The target is UPF0235 protein VDG1235_2232 from Verrucomicrobiota.

Target sequence: MPSSPTSQHILSVKVLPNASRSEIAGWLEDGSLKIRIQSPPQDGKANKALIAFLAKETGVSKNQISIARGETSRQKLIAFERLSSSQWQRLPRP

Starting nanobody, numbered sequentially along the chain: QVQLVETGGGLVQPGGSLRLSCTASGFTYKYPVMTWYRQAPGKQRELVAVIAGKDNFTNYTDSVRGRFTISRDNTKNMVYLQMNSLKPEDTAVYYCNVPGYSSWGQGTQVTVSS

Predicted complex (target, then binder):
């Protein structure tokens, strides 16, 4: 039986708002991916920009990405739904 | 490189319990996100439980909430999954993983059958 090419994934991120541009800035000691976001620090705006950025980086739709924990915190768990292995691997490795 | 070894699987009756262990090595992170996934034959690998951060934030897929408990000992790089009230639907190979890494261990088979 051919397997589905997609699965759910969880990513820990640390968000740094007010950046000049959105970019992945490497892995932190706590196992989080550090992400600079070109957006004001208000949680709603930074969260929207973060989801848009991750959708672009992985090639998925925004509706496949949600914030599972830390919606009002710079430290967040991000859930990706229906991600292929190749989409997941577009994120940098440590 | 990251290495993951899952143990503790076995054959168990419905309603029984098992405790899975995951030994992880090759990390440079103090409080990594650790996950348990499972894959039944012919199905996608699915998330079961996650533990994250210094405060041990936990979350579970709905089908196991209240029955399974994830825990860890970061001083030993060990992650555990206590599985209670097991059902035939829990039959799968169970894997531990660190998000951001594509390496998987061999997994440990859990079979729930009368």
């Amino acid at each position: 039986m051919p397997s589905s090419p997609t699965s759910q994934h969880i990513l820990s991120v640390k968000v740094l708002p007010n950046a000049s541009r959105s970019e992945i800035a490497g892995w932190l000691e706590d196992g989080s991916l550090k992400i600079r976001i070109q957006s004001p620090p208000q949680d709603g705006k930074a969260n929207k920009a973060l989801i848009a950025f991750l959708a672009k980086e992985t090639g998925v739709s925004k509706n496949q990405i949600s914030i599972a924990r830390g919606e009002t915190s710079r430290q967040k768990l991000i859930a990706f739904e229906r991600l292929s292995s190749s989409q997941w691997q577009r994120l940098p490795r440590p | 490189q990251v290495q993951l070894v899952e143990t503790g699987g076995g054959l168990v009756q419905p309603g029984g319990s098992l405790r899975l262990s995951c030994t992880a090595s090759g990390f440079t992170y103090k409080y990594p996100v650790m996950t348990w996934y499972r894959q039944a034959p012919g199905k996608q690998r699915e998330l079961v439980a996650v533990i994250a951060g210094k405060d041990n934030f936990t979350n579970y897929t709905d089908s196991v909430r209240g029955r399974f408990t994830i825990s860890r000992d970061n001083t030993k790089n060990m992650v555990y999954l206590q599985m209670n009230s097991l059902k035939p639907e829990d039959t799968a190979v169970y894997y531990c993983n660190v998000p951001g890494y594509s390496s998987w261990g061999q997994g440990t088979q859990v079979t729930v059958s009368s």

Nothing here is measured; every structure and outcome is a computed prediction.

Which way does affinity shift with the binder mutations Phe57 to Val, in CDR2, and Tyr101 to Lys, in CDR3? The starting design, our first parent, has no reliable pose on the target, so neither residue has known contacts.

Downward; predicted affinity drops, and the pose stays uncertain. Two aromatic rings go at once, so this round cannot say which matters.

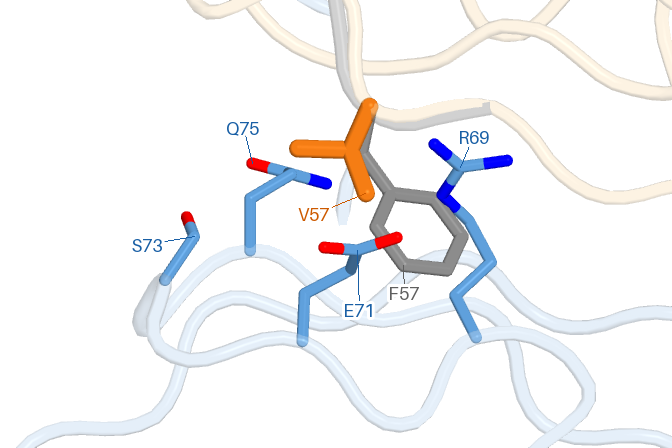
Phe57 to Val near target Arg69, Glu71, Ser73 and Gln75, with the parent laid onto the variant's pose (old side chain gray, new one orange, target residues blue). Throughout, dashed lines are the polar contacts of just the one model drawn; the text counts only contacts that most of the models share.

For Phe57 to Asp, made in the same parent, what is the direction of any change in binding?

Downward: predicted binding deteriorates. No dependable pose emerges to explain why, though a small, charged side chain may be a poor substitute for a large nonpolar ring.

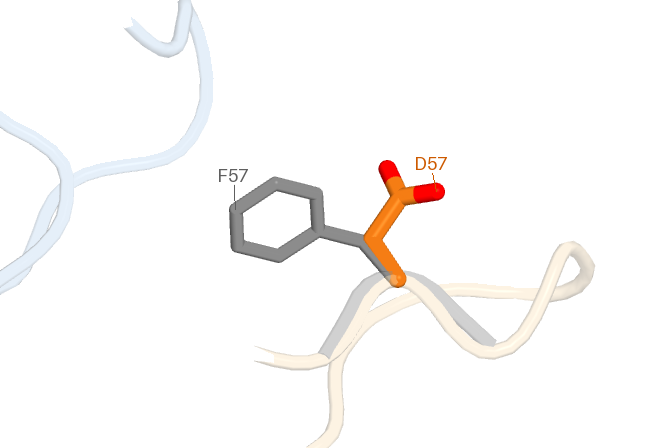
Phe57 to Asp, with the parent laid onto the variant's pose and no target residue close enough to draw.

Would skipping Phe57 to Val on its own mean missing a better binder?

No; predicted binding declines, again without a settled pose. Valine is hydrophobic too, which suggests that the ring's size or flat shape counts.

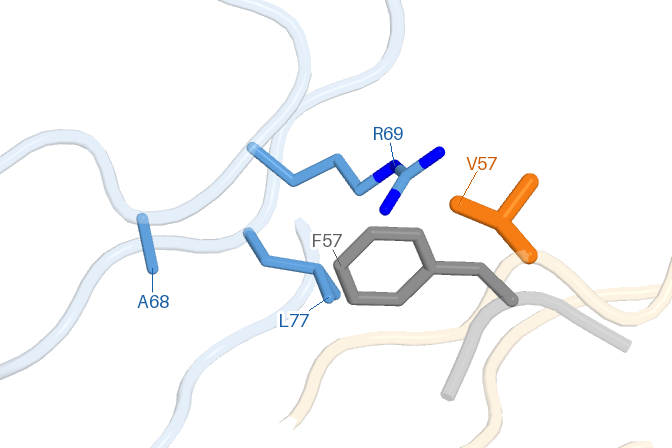
Phe57 to Val beside target Ala68, Arg69 and Leu77.

What is the binding consequence of Lys30 to Tyr, at a CDR1 position with no established contacts?

Reduced binding is predicted. A flexible, positive side chain gives way to a ring, but with neither design reliably placed, contacts cannot explain the loss.

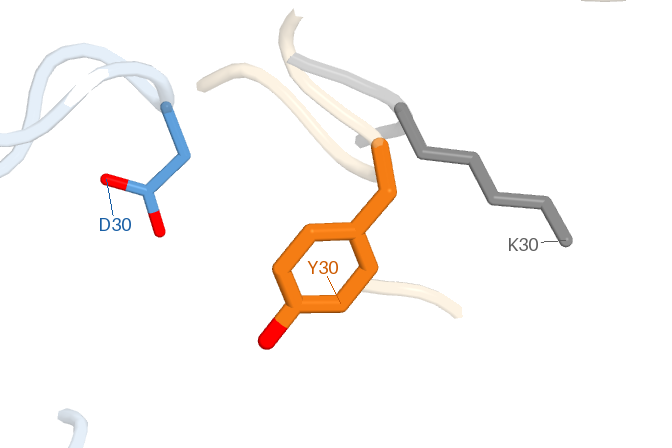
Binder Lys30 to Tyr near target Asp30, with the parent laid onto the variant's pose.

Where does affinity go with Tyr31 to Arg in CDR1 plus Phe57 to Tyr, both at positions whose partners are unknown?

Neither up nor down; predicted affinity is about the same, and the pose remains unresolved. Keeping a ring at position 57 may be what makes this tolerable, although the mutations could also offset each other. The parent stays.

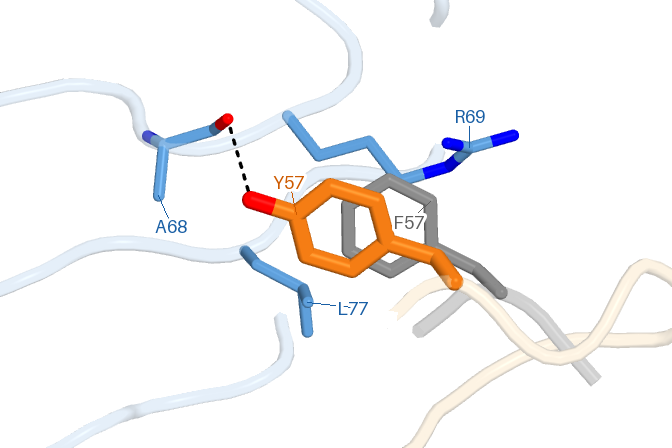
Phe57 to Tyr beside target Ala68, Arg69 and Leu77.

In which direction, if any, does binding move with Pro99 to Lys, in CDR3 of the still unplaced parent?

Downward: modelled binding worsens. A long, charged side chain may suit this spot poorly, but there is no trustworthy pose to check that against.

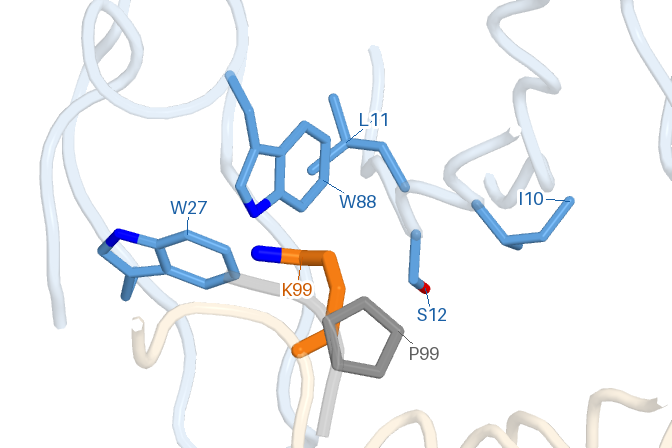
Pro99 to Lys among target Ile10, Leu11, Ser12, Trp27 and Trp88.

Would leaving out Thr28 to Arg, at another CDR1 position without known contacts, mean overlooking a better binder?

No, it is predicted to bind about the same. The added length and charge do not settle the pose, and the starting design remains the parent.

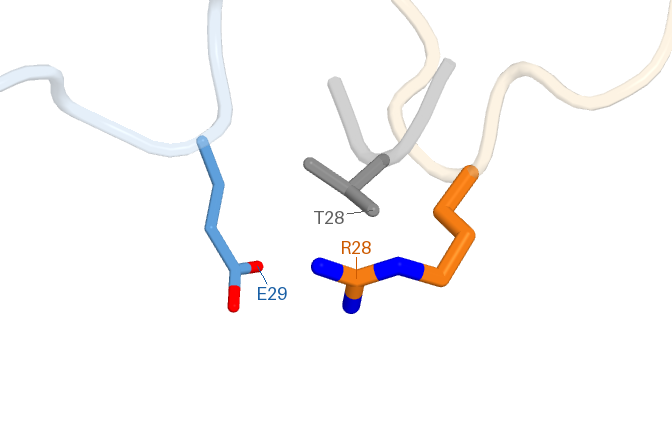
Thr28 to Arg near target Glu29.

How would you sum up the effect of Tyr29 to Phe in CDR1, where the tyrosine has no assigned partners?

Greatly enhanced binding is predicted, and this variant becomes the parent. A confident pose appears, with binder Phe29 resting against target Trp27, Gly31 and Pro94. Only a hydroxyl has been removed, so the likely reason is that this largely nonpolar patch welcomes a ring but makes a polar group costly to bury.

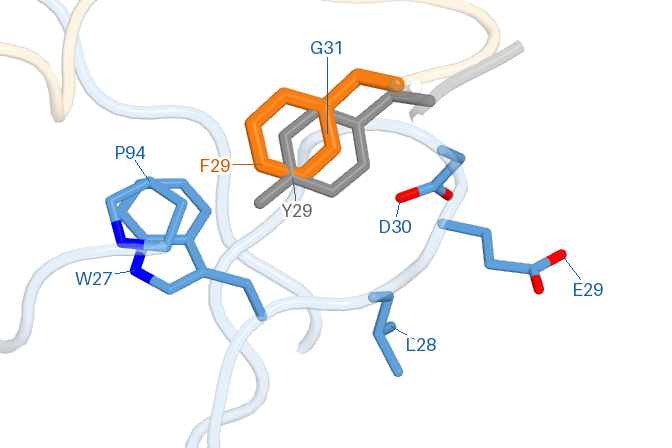
Binder Tyr29 to Phe beside the target's Trp27 through Gly31 stretch and Pro94.

Which way does affinity shift with Thr28 to Asp and Val33 to Leu, both in CDR1? In the parent, Thr28 grazes target Glu29, while Val33 sits against target Ile10 and Ser12.

Sharply downward; predicted affinity falls and the pose becomes unreliable. Aspartate might repel Glu29, or leucine might crowd the target strand, but the two effects cannot be separated.

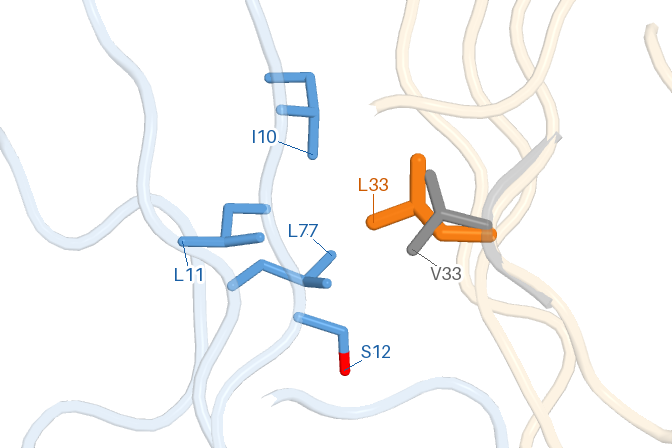
Val33 to Leu near target Ile10, Leu11, Ser12 and Leu77, with the variant laid onto the parent's pose.

For Tyr31 to Gly with Pro99 to Ser, what is the direction of any change? Binder Tyr31 lies against target Asp30 and shares a backbone hydrogen bond with it, while Pro99 contacts target Ile10 and Trp88.

Upward: predicted binding improves, and both mutations are carried forward. Binder Gly31 only brushes Asp30, but Ser99 hydrogen bonds to the backbone of Ile10. Elsewhere, binder Arg45 gains a backbone hydrogen bond with target Ser7, and Val33 loses touch with target Ser12. The new bonds plausibly outweigh the lost contacts, though neither mutation can take the credit alone.

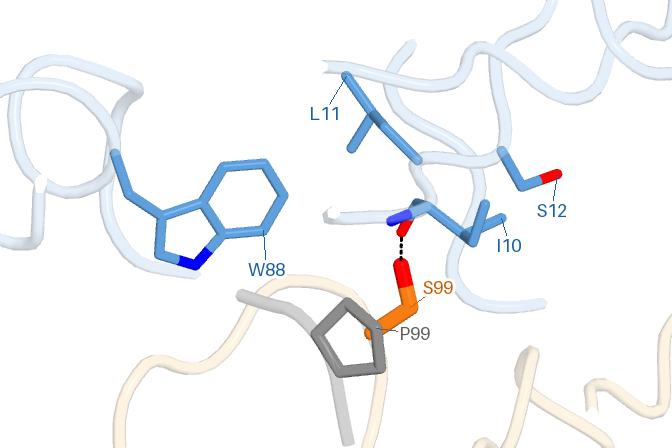
Pro99 to Ser beside target Ile10, Leu11, Ser12 and Trp88.

Would passing over Lys30 to Trp with Phe57 to Leu mean missing a better binder? Lys30 lies along target Glu29, forming a salt bridge and a backbone hydrogen bond, and Phe57 leans on target Arg69 and Leu77.

No; predicted binding declines steeply, and the binder can no longer be placed with confidence. Losing the salt bridge, losing the ring at position 57 or accommodating a bulky tryptophan could each contribute.

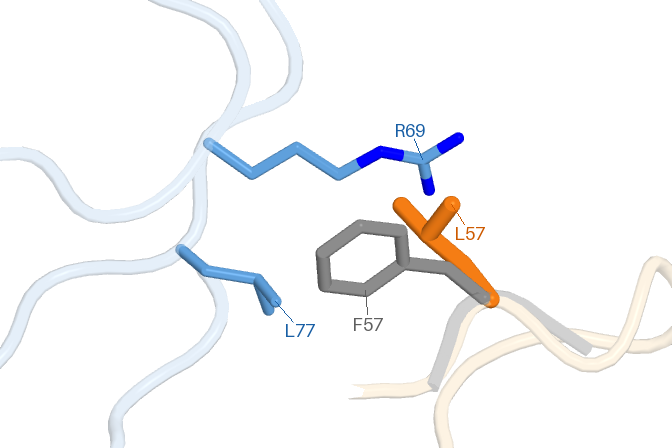
Phe57 to Leu near target Arg69 and Leu77, with the variant laid onto the parent's pose.

What does Phe29 to Val do to binding, given that the ring touches target Trp27, Gly31 and Pro94?

Predicted binding is much reduced. Of those partners, Val29 keeps only Gly31, and a new hydrogen bond from binder Ser102 to target Arg93 does not make up the difference. Valine is nonpolar but apparently too short to span the patch.

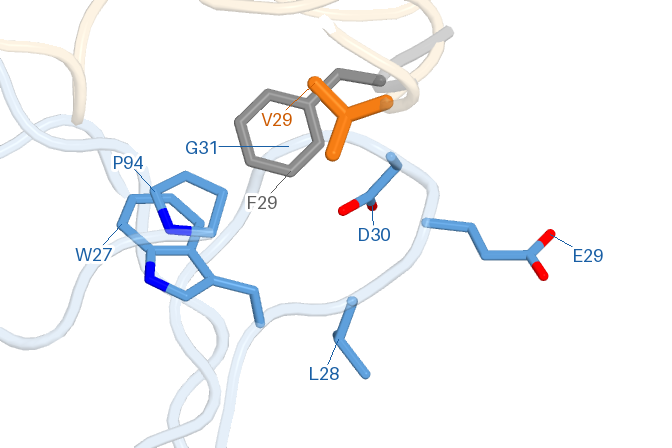
Binder Phe29 to Val beside the target's Trp27 through Gly31 stretch and Pro94.

Where does affinity go with Ser102 to Asp in CDR3, where the serine hydrogen bonds to target Gln89?

In neither direction; predicted affinity is about unchanged, so the parent stays. Asp102 bonds to target Ser85 instead and rests against target Trp88, which looks like an even trade.

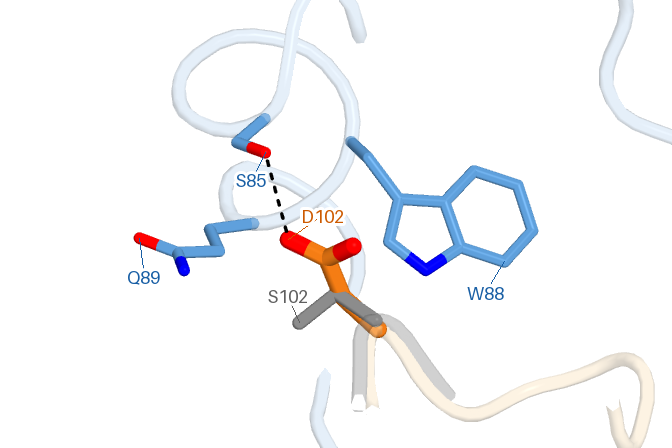
Ser102 to Asp among target Ser85, Trp88 and Gln89.

In which direction, if any, does Pro32 to Tyr move binding? This CDR1 proline makes only glancing contact with target Asp30.

Downward: predicted binding deteriorates badly, and no reliable pose remains. So slight a contact does not explain the loss. Proline may hold the loop in shape, or tyrosine may be too large here.

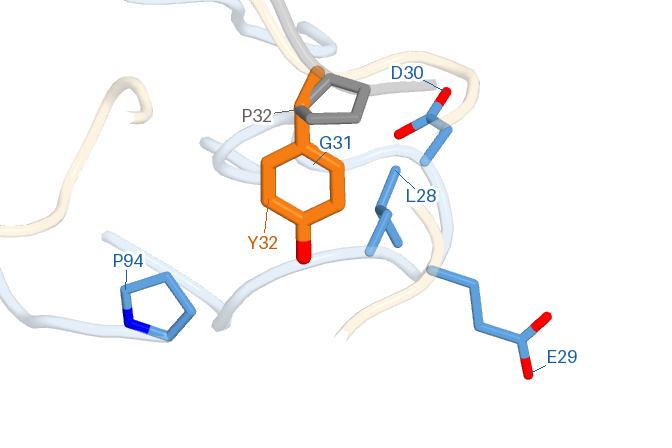
Pro32 to Tyr near target Leu28, Glu29, Asp30, Gly31 and Pro94.

Would dropping Gly100 to Pro mean missing a better binder? This CDR3 glycine just skims target Trp27, Trp88 and Pro94.

Yes; it is predicted to bind better and becomes the parent. Pro100 presses against all three residues, and its backbone hydrogen bonds to Trp88. Binder Phe29 also gains contact with target Asp30. The proline ring probably fills nonpolar space that glycine leaves empty, and it may stiffen the loop as well.

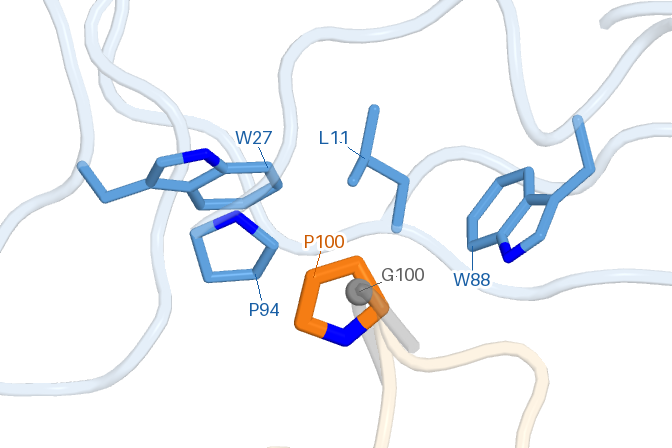
Gly100 to Pro among target Leu11, Trp27, Trp88 and Pro94.

What is the binding consequence of Ala52 to Leu in CDR2, where the alanine sits against target Leu77?

Reduced binding is predicted. Leu52 reaches target Arg69 as well as Leu77, but binder Val33 trades its contact with target Ile10 for one with Leu77. The extra bulk may be disturbing the neighbouring fit.

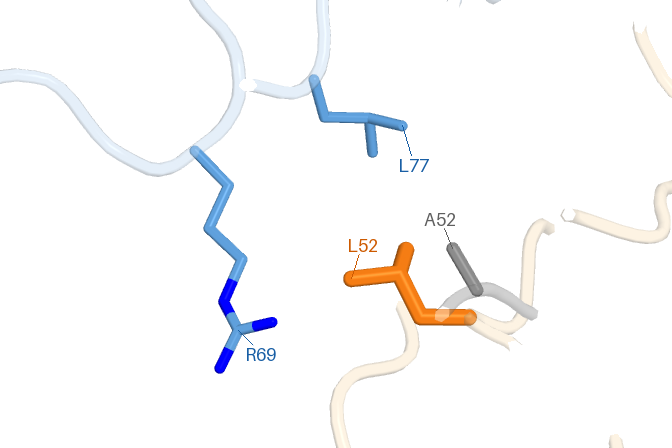
Ala52 to Leu beside target Arg69 and Leu77.

Which way does affinity shift with binder Gly31 to Leu, where the glycine lightly touches target Asp30?

Neither way; predicted affinity is about the same, and glycine is retained. Leu31 lies against Asp30 and forms a backbone hydrogen bond with it. Binder Val33 regains target Ser12, while Phe29 loses Asp30, so the gains and losses may cancel.

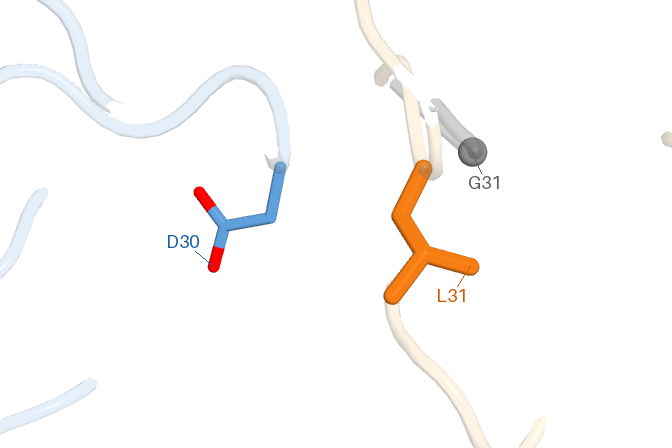
Binder Gly31 to Leu beside target Asp30.

For Lys30 to Asp with Ser102 to Asn, what is the direction of any change? In this parent, Lys30 shares a backbone hydrogen bond with target Glu29, and Ser102 only grazes target Trp88 and Gln89.

Downward: predicted binding deteriorates. The binder's new Asp30 keeps the backbone bond, and Asn102 settles against Trp88, so the contacts show no obvious loss. A negative charge beside the target's acidic Glu29 and Asp30 is a plausible cause, but neither mutation is tested alone.

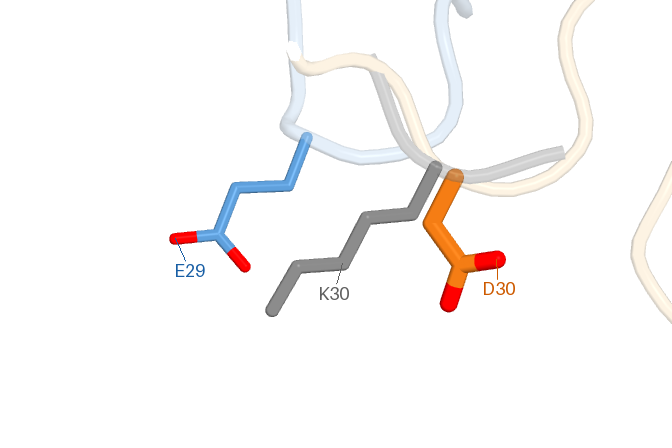
Binder Lys30 to Asp beside target Glu29.

Which design comes out best overall?

It carries Tyr29 to Phe, Tyr31 to Gly, Pro99 to Ser and Gly100 to Pro. It is predicted to bind far better than the start, with a confidently modelled interface.

Final sequence: QVQLVETGGGLVQPGGSLRLSCTASGFTFKGPVMTWYRQAPGKQRELVAVIAGKDNFTNYTDSVRGRFTISRDNTKNMVYLQMNSLKPEDTAVYYCNVSPYSSWGQGTQVTVSS

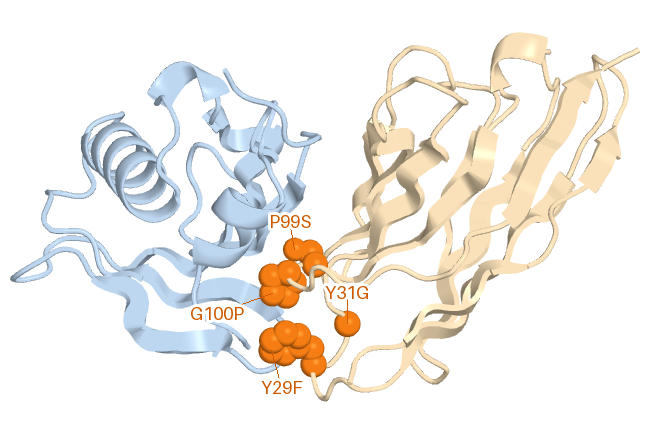
The whole final complex, with the target pale blue, the binder pale orange and the side chains that differ from the start as orange spheres.

So what does this target want from a binder?

Above all, the predictions favor nonpolar rings against the surface formed by target Trp27, Trp88 and Pro94. Binder position 29 does best with phenylalanine, apparently because tyrosine is too polar and valine too small. Proline suits position 100, with Tyr101 alongside it on target Pro94.

They also favor hydrogen bonds to the target's backbone: binder Ser99 to Ile10, Lys30 to Glu29 and framework Tyr37 to Gln8. The benefit of Ser99 is seen only together with binder Gly31. Binder Val33 and Leu47 cover target Ile10, and Gln44 bonds to target Thr6, though the framework contacts go untested. In CDR2, the preference is for an aromatic residue at 57 against target Arg69 and Leu77 and a small one at 52, with binder Asp55 forming a salt bridge to Arg69.

The predictions argue against leucine at binder position 52, lysine at 99, tyrosine in place of Pro32 and losing the ring at 57. Every variant that replaces Lys30 also fares worse, as does the pairing of Asp28 with Leu33. Binder positions 31 and 102 look more forgiving, but extra contacts there do not by themselves improve predicted binding.